Editing a nanobody against a bacterial plasmid stabilization protein

The starting design is a 124-residue nanobody modelled against a bacterial plasmid stabilization protein, where it sits across a strand near the target's N-terminus and the neighbouring helices. All structures and binding effects here are computed estimates that experiments would have to confirm.

Target sequence: MGAYEVGFGSAAVEKNFAKELSRLDRCALLRIKEAIASLGDEPRPKGKKMKALRPPIRVFAFLAQYRIRVGDYRILYDVDDEHRRVVLLALRRRSEKTYR

Starting nanobody: QLQLVESGGGLVQAGGSLRLSCTASGRLGDMGWFRQGPGKEREFVASIRGFDGSTYYADSVKGRFTISRDNAKNTLYLQMNSLKSEDTAVYYCAKNEFPGSSGEMDPYSEDLVWGKGTRVTVSS

In silico complex, binder last:
């Protein structure tokens, strides 16, 4: 079974994601990049770091169905099995409120 | 460790064509072609996004070069038509290990994994 392609949901998502990446120290940045790459091989990793979001979290015009935890951060994403894509939506600090 | 091996380079007359191949030891993803001419810095030629297959070309090659891929074979291609002497260079394929590169790839990005290169010489 082929791996999933990983990418951003839109140009706006990509810009905000890049902004958050620029705020990371080197160690956190490398861990985030490795986690993103791993989603291409297994988009729904097992364990406590992954969670299906109920209800999904709105990010722009998209709904994040999943998140994975990486240190103090979480990556919000969706999975499009039909096209074998991991759709990255947000990078947020765990202490940030997700109200709304 | 991901490995990229280019092939298909050679000597060709101006106006001719060549097709370069780049075979990867793993999943392609976001891929690009670069080239380095004599006495010049390595420059971007073309890219293809893993996510949606969209392509982007440097102005100097638009309309003459076509980037394509075969994901089942982990192989990237560059079809080069209407070759000019200024196209003489060592051509490199590269993978961007971080997704979502939009448009031109930066040859100085630390996220790039490089192939060994294949030489193209265009004679007049």
């Amino acid at each position: 079974m082929g791996a999933y392609e990983v990418g951003f949901g839109s140009a706006a998502v990509e810009k905000n994601f890049a902004k958050e990446l620029s705020r990371l120290d080197r160690c956190a940045l490398l861990r985030i990049k490795e986690a993103i790459a791993s989603l291409g091989d297994e988009p729904r990793p097992k364990g406590k770091k992954m969670k299906a979001l109920r209800p999904p979290i709105r990010v722009f015009a998209f709904l994040a169905q999943y998140r994975i935890r990486v240190g103090d951060y979480r990556i919000l994403y969706d999975v499009d099995d039909e096209h074998r894509r991991v759709v990255l939506l947000a990078l947020r600090r765990r202490s940030e409120k997700t109200y709304r | 460790q991901l490995q990229l091996v280019e092939s298909g380079g050679g000597l060709v007359q101006a106006g001719g064509s060549l097709r370069l191949s780049c075979t990867a030891s793993g999943r392609l993803g976001d891929m690009g072609w670069f080239r380095q001419g004599p006495g010049k810095e390595r420059e971007f030629v073309a890219s293809i996004r893993g996510f949606d297959g969209s392509t982007y070309y440097a102005d100097s090659v638009k309309g003459r070069f076509t980037i394509s891929r075969d994901n089942a074979k982990n192989t990237l291609y560059l079809q080069m038509n209407s070759l000019k002497s200024e196209d003489t260079a060592v051509y490199y394929c590269a993978k961007n290990e971080f997704p979502g590169s939009s448009g031109e790839m930066d040859p100085y990005s630390e996220d790039l994994v490089w192939g060994k290169g294949t030489r193209v010489t265009v004679s007049s």

Residues are numbered sequentially along each chain, not by an antibody scheme. The binder's F51 lies against target E5, V6, G7, R85 and V87, with a backbone hydrogen bond to R85. Binder F98 rests among target F8, L21, K33 and I36, and its neighbour P99 meets V6 and I36. Salt bridges join binder R27, E110 and D111 to target E5, R26 and K33, respectively. Each round edits the template, meaning the best design so far.

The first round makes S101→Y, and the result is a predicted gain. The serine only grazes target E14, whereas the tyrosine spreads over F8, G9, S10, A11 and E14 and makes a backbone hydrogen bond to E14. A broad ring seems well suited to covering this loop of mostly small residues. Binder R49 also gains a hydrogen bond to the target's F8 backbone, and P99 reaches target G7. Y101 enters the template.

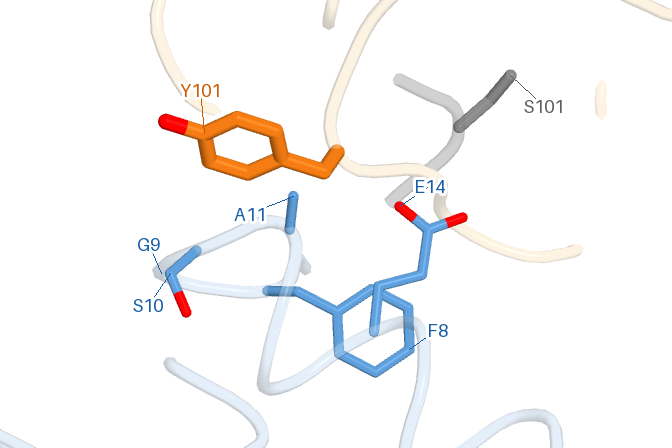
S101→Y beside target F8 to A11 and E14, with the old binder laid onto the new pose, the old side chain gray, the new one orange and the target blue. Only one of the repeated predictions is pictured each time, with dashes for its possible hydrogen bonds; the text follows the consensus of the predictions, so the two can differ.

Next, E97→Q + G100→S comes out ahead in the prediction. Position 97 has no lasting target contact with either side chain. At 100, a glycine that brushes target F8 and E14 becomes a serine hydrogen-bonded to E14. That bond is a plausible contributor, though the edits are not tested separately. Both are kept.

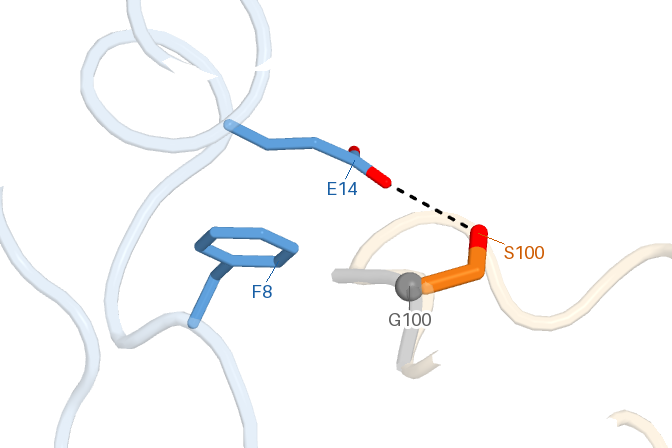
G100→S with target F8 and E14.

With Y101→L, the modelled interaction gets weaker. Leucine touches target F8 and A18 but gives up G9 through A11 and the backbone bond to E14. The hydrogen bonds from binder R49 and S100 go too, as does P99's contact with target G7. Being hydrophobic is apparently not enough here, and the tyrosine stays.

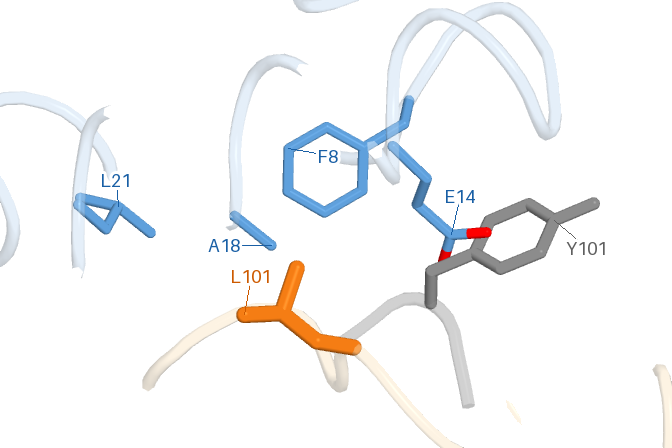
Y101→L with target F8, E14, A18 and L21, the old binder laid onto the new pose.

R27→D + G50→M brings a large predicted loss. In the template, R27 leans on target A3 and pairs with E5, which binder G50 also skims. The variant cannot be placed reliably, so its contacts are unknown. An acid facing E5 could be repelled, and methionine could crowd the space beside it. Neither edit is kept.

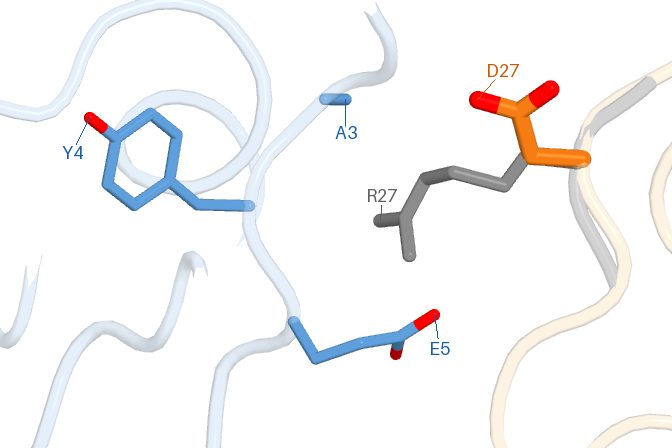
R27→D near target A3, Y4 and E5, the variant laid onto the earlier pose.

The D111→Q variant is a poorer predicted binder. Glutamine still hydrogen-bonds to target K33, but a neutral amide cannot form the aspartate's salt bridge. Binder E110 also loses its bridge to target R26, and F51 its contact with target E5. The charge appears useful in this template, which retains D111.

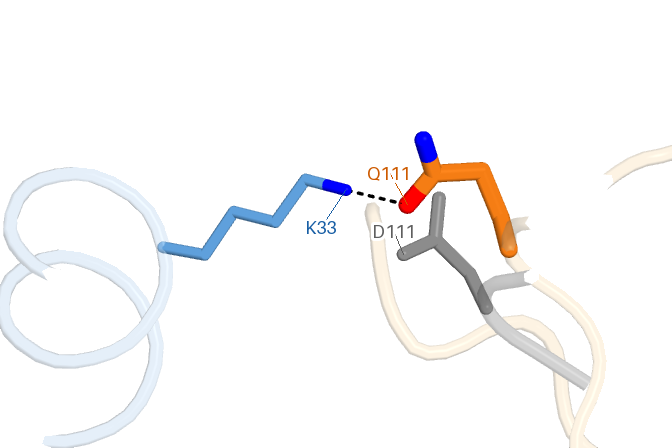
D111→Q with target K33.

E104→F leaves the prediction essentially unchanged. Neither side chain holds a contact with the target, so the new ring presumably has nothing to bury itself against. Binder R49 loses its bond to the target's F8 backbone at little apparent cost. The template stays as it is.

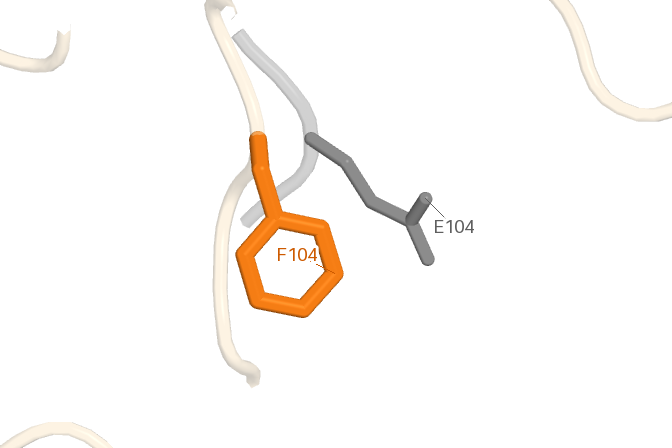
E104→F, with no target residue close enough to be drawn.

R27→H + Y101→F comes out behind in the prediction. Histidine touches and hydrogen-bonds to target E5 in place of the arginine's salt bridge. Phenylalanine preserves most of the tyrosine's contacts, including the backbone bond to target E14, but loses F8. Either change could account for the setback, and both are dropped.

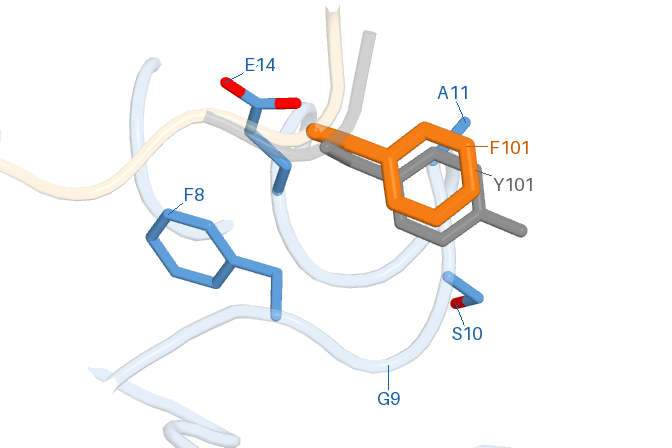
Y101→F with target F8 to A11 and E14.

After Y101→P + D111→S, the modelled interaction is much weaker, and no dependable pose emerges. Proline lacks the aromatic face that covers the target loop and restricts the backbone, while serine has no charge to pair with target K33. The pair probably removes two supports at once and is discarded.

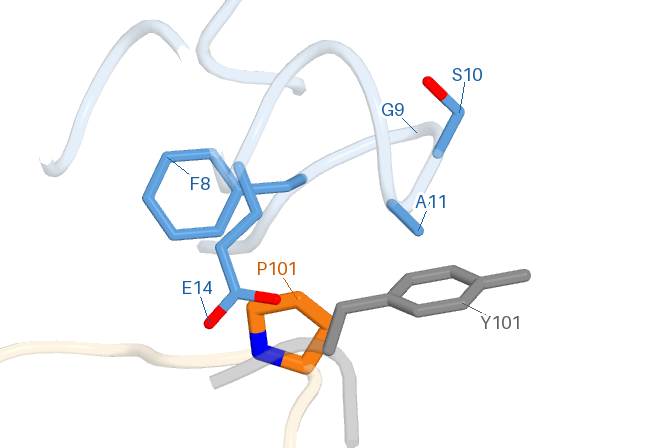
Y101→P with target F8 to A11 and E14.

The following round combines L28→K + G29→Y + E104→R + Y108→G and gives a better predicted binder. Positions 28, 104 and 108 make no stable target contact before or after. Where G29 grazes target E5, Y29 lightly touches V6, K33, I36 and A37. The clearest change is at the unedited binder R27, which now forms a salt bridge with target E34 and rests on A37, while R49 loses its bond to target F8. The edits may help by repositioning the loop that carries R27, but none can be singled out. All four join the template.

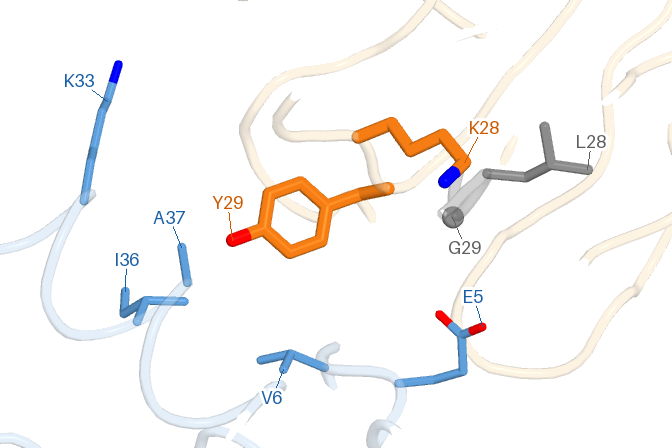
G29→Y and L28→K with target E5, V6, K33, I36 and A37.

F98→Y + P99→H falls far behind in the prediction. The template's F98 nestles among target F8, L21, K33 and I36, and P99 covers V6, G7 and F8. The variant has no trustworthy pose to compare. Adding polar groups to this largely nonpolar patch, and losing proline's rigidity, may unsettle the centre of the interface. The template is unchanged.

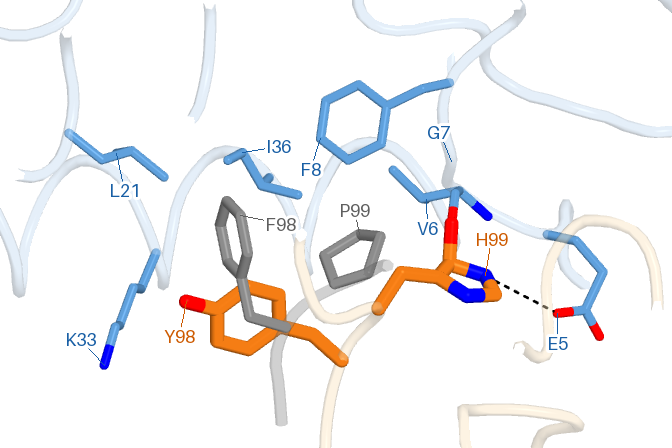
F98→Y and P99→H with target E5 to F8, L21, K33 and I36.

Pairing R27→D + F98→Y also produces a large predicted loss. Aspartate still touches target A37 but cannot pair with E34, whose charge it shares. Y98 keeps target F8, L21 and K33 but loses I36. Nearby, binder S100 loses its bond to target E14, and Y101 its contact with F8. Charge repulsion and a poorly accommodated hydroxyl are both reasonable suspects, and neither edit is carried forward.

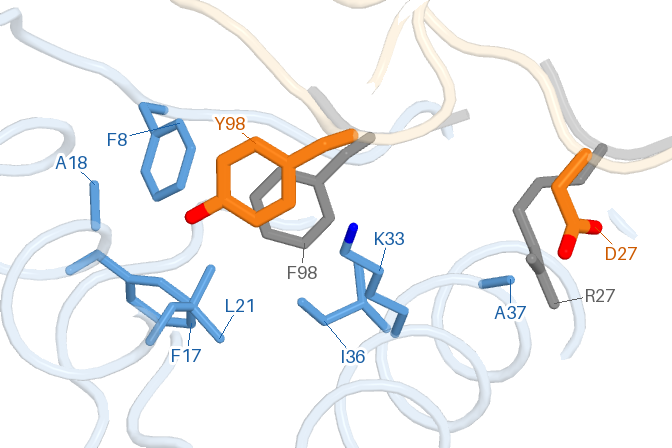
R27→D and F98→Y with target residues including F8, L21, K33, I36 and A37.

G50→W + Y101→L makes a much poorer predicted binder. Despite its size, tryptophan only skims target E5, as the glycine does. Leucine again trades the tyrosine's broad coverage for target F8 and A18, and binder F98 and P99 lose target F8 and G7, respectively. New salt bridges link binder R27 to target D41 and binder R49 to target E14, and Y29 settles against target V6, but these evidently do not compensate. The pair is set aside.

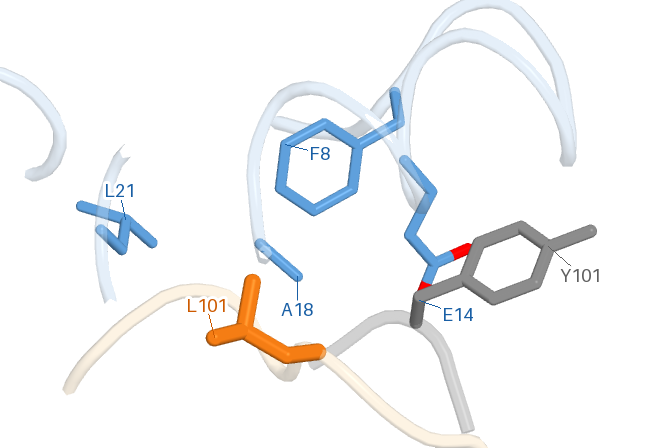
Y101→L near target F8, E14, A18 and L21, the old binder overlaid on the new pose.

With K28→I + Y29→G + D30→N + S100→G, the modelled interaction weakens sharply. The pose shifts, I28 and G29 merely brush target E5, and position 30 stays out of steady contact. Glycine at 100 gives up the hydrogen bond to target E14. Binder R27 leaves target E34 and A37, and F98 loses target F8, although R49 regains its bond to that residue's backbone. Undoing parts of two earlier gains may explain the result, and the template keeps its residues.

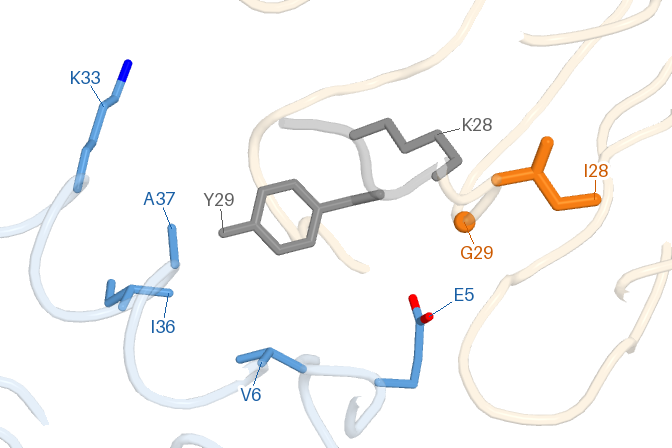
Y29→G and K28→I with target E5, V6, K33, I36 and A37.

Y29→V + F51→W + D52→E + Y101→W ends in a large predicted loss. In the template, Y29 and D52 touch the target only lightly, while F51 and Y101 each combine broad packing with a backbone hydrogen bond. Tryptophan may be too bulky at one or both of those anchors, but with four edits and no reliable pose the cause remains open. None is adopted.

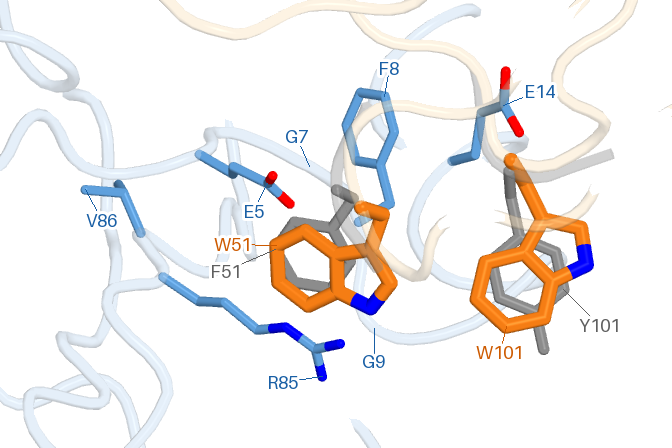
F51→W and Y101→W with target E5, G7 to G9, E14, R85 and V86.

Y101→L, tried alone on the present template, comes out far behind in the prediction. This time leucine keeps the backbone bond to target E14 and touches F8, E14 and L21, while binder Y29 and P99 add contacts with target V6 and I36. Coverage of target G9, S10 and A11 is still missing, which suggests that the ring's fit over this loop matters beyond the hydrogen bond. Y101 remains.

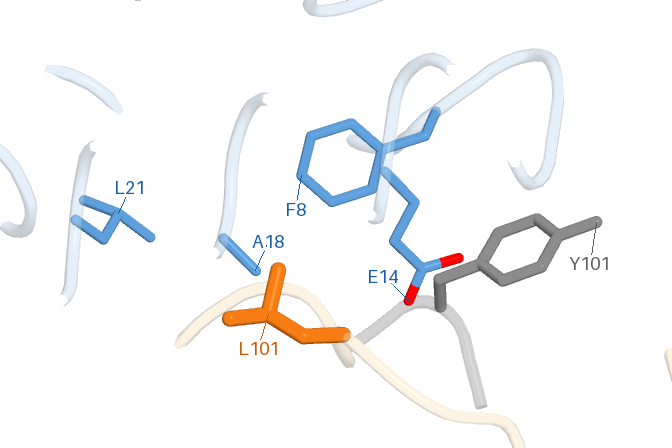
Y101→L beside target F8, E14, A18 and L21, the old binder placed on the new pose.

For D52→L + Y101→L, the predicted loss is again large. Binder D52 only grazes target R85 in the template, and the variant finds no convincing pose. Since leucine at 101 is costly by itself, the round says little about position 52. Both edits are left out.

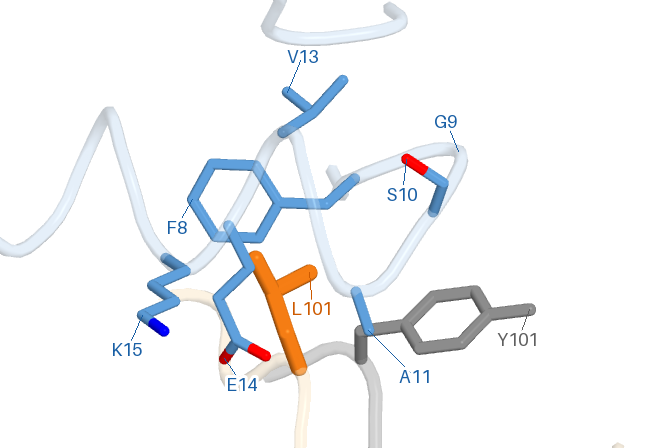
Y101→L with target F8 to A11 and V13 to K15, the variant laid onto the earlier pose.

D30→N + S100→H strengthens the modelled interaction. Position 30 has no persistent target contact either way. Histidine only brushes target E14, where serine makes a hydrogen bond, and binder D111 loses its salt bridge with target K33. The contacts do not explain this gain, though it shows that neither polar link is indispensable in the prediction. Both edits are kept.

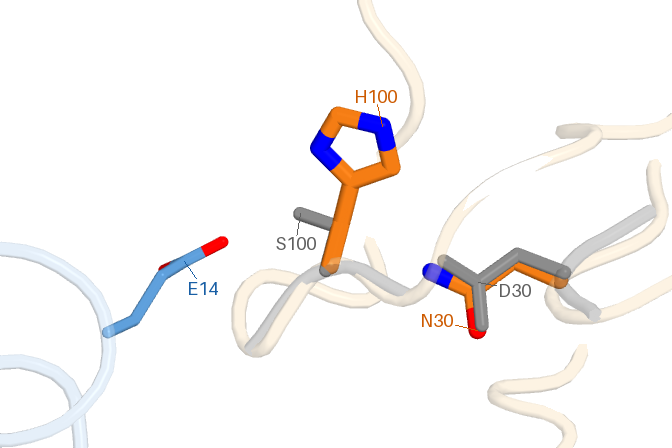
S100→H and D30→N with target E14.

F51→S + F98→T yields a far poorer predicted binder. In the template, F51 covers target V6, G7, R85 and V87, and F98 sits among target F8, L21, K33 and I36. With both rings replaced, the variant cannot be positioned with any certainty. Small polar side chains probably cannot cover these surfaces, though the round does not separate the two edits. Both phenylalanines stay.

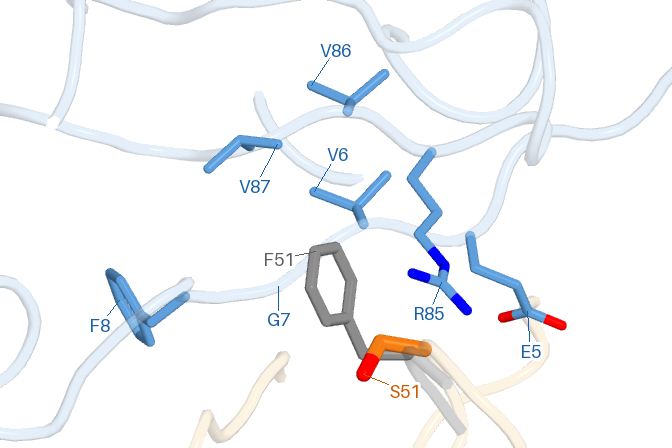
F51→S with target E5 to F8 and R85 to V87, the variant laid onto the earlier pose.

The template reached with D30→N + S100→H is the best design overall, a far better predicted binder than the start, with a confidently modelled interface. Relative to the start, it carries L28→K + G29→Y + D30→N + E97→Q + G100→H + S101→Y + E104→R + Y108→G.

Final nanobody: QLQLVESGGGLVQAGGSLRLSCTASGRKYNMGWFRQGPGKEREFVASIRGFDGSTYYADSVKGRFTISRDNAKNTLYLQMNSLKSEDTAVYYCAKNQFPHYSGRMDPGSEDLVWGKGTRVTVSS

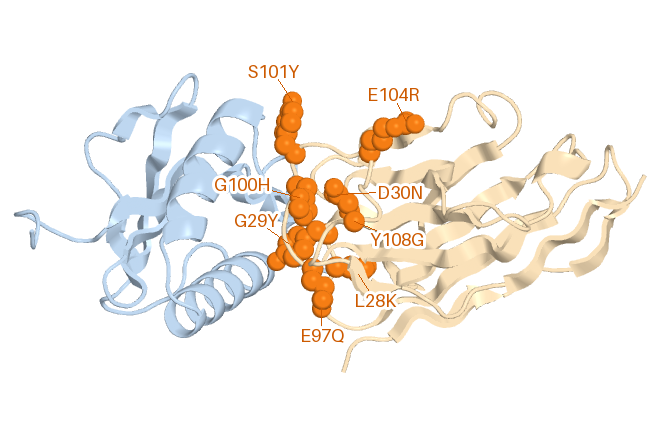
The whole final complex, with the target pale blue, the binder pale orange and the side chains that differ from the start as orange spheres.

Against this target, the predictions favor an interface carried by binder positions 51, 98, 99 and 101. F51 covers target V6, G7, R85 and V87 and makes a backbone hydrogen bond to R85. F98 and P99 supply nonpolar rings to the patch around target F8, L21 and I36. The evidence for these three comes from their contacts and from combined edits. The clearest preference is for tyrosine at 101, spanning target F8 to A11 with a backbone bond to E14. Around this core, positive side chains suit the target's acids, with binder R27 pairing with E34 and binder R69 with E5 in the final model.

The predictions disfavor leucine at 101 every time it appears. They also disfavor combinations that put an acid at 27, a bulky residue at 50 or polar groups at 98 or 99, and those that replace F51 or Y101. Position 100 accepts serine or histidine, and aspartate is preferred to glutamine at 111, even though its salt bridge does not persist. The modelled results favor keeping the aromatic core intact while varying the residues around it.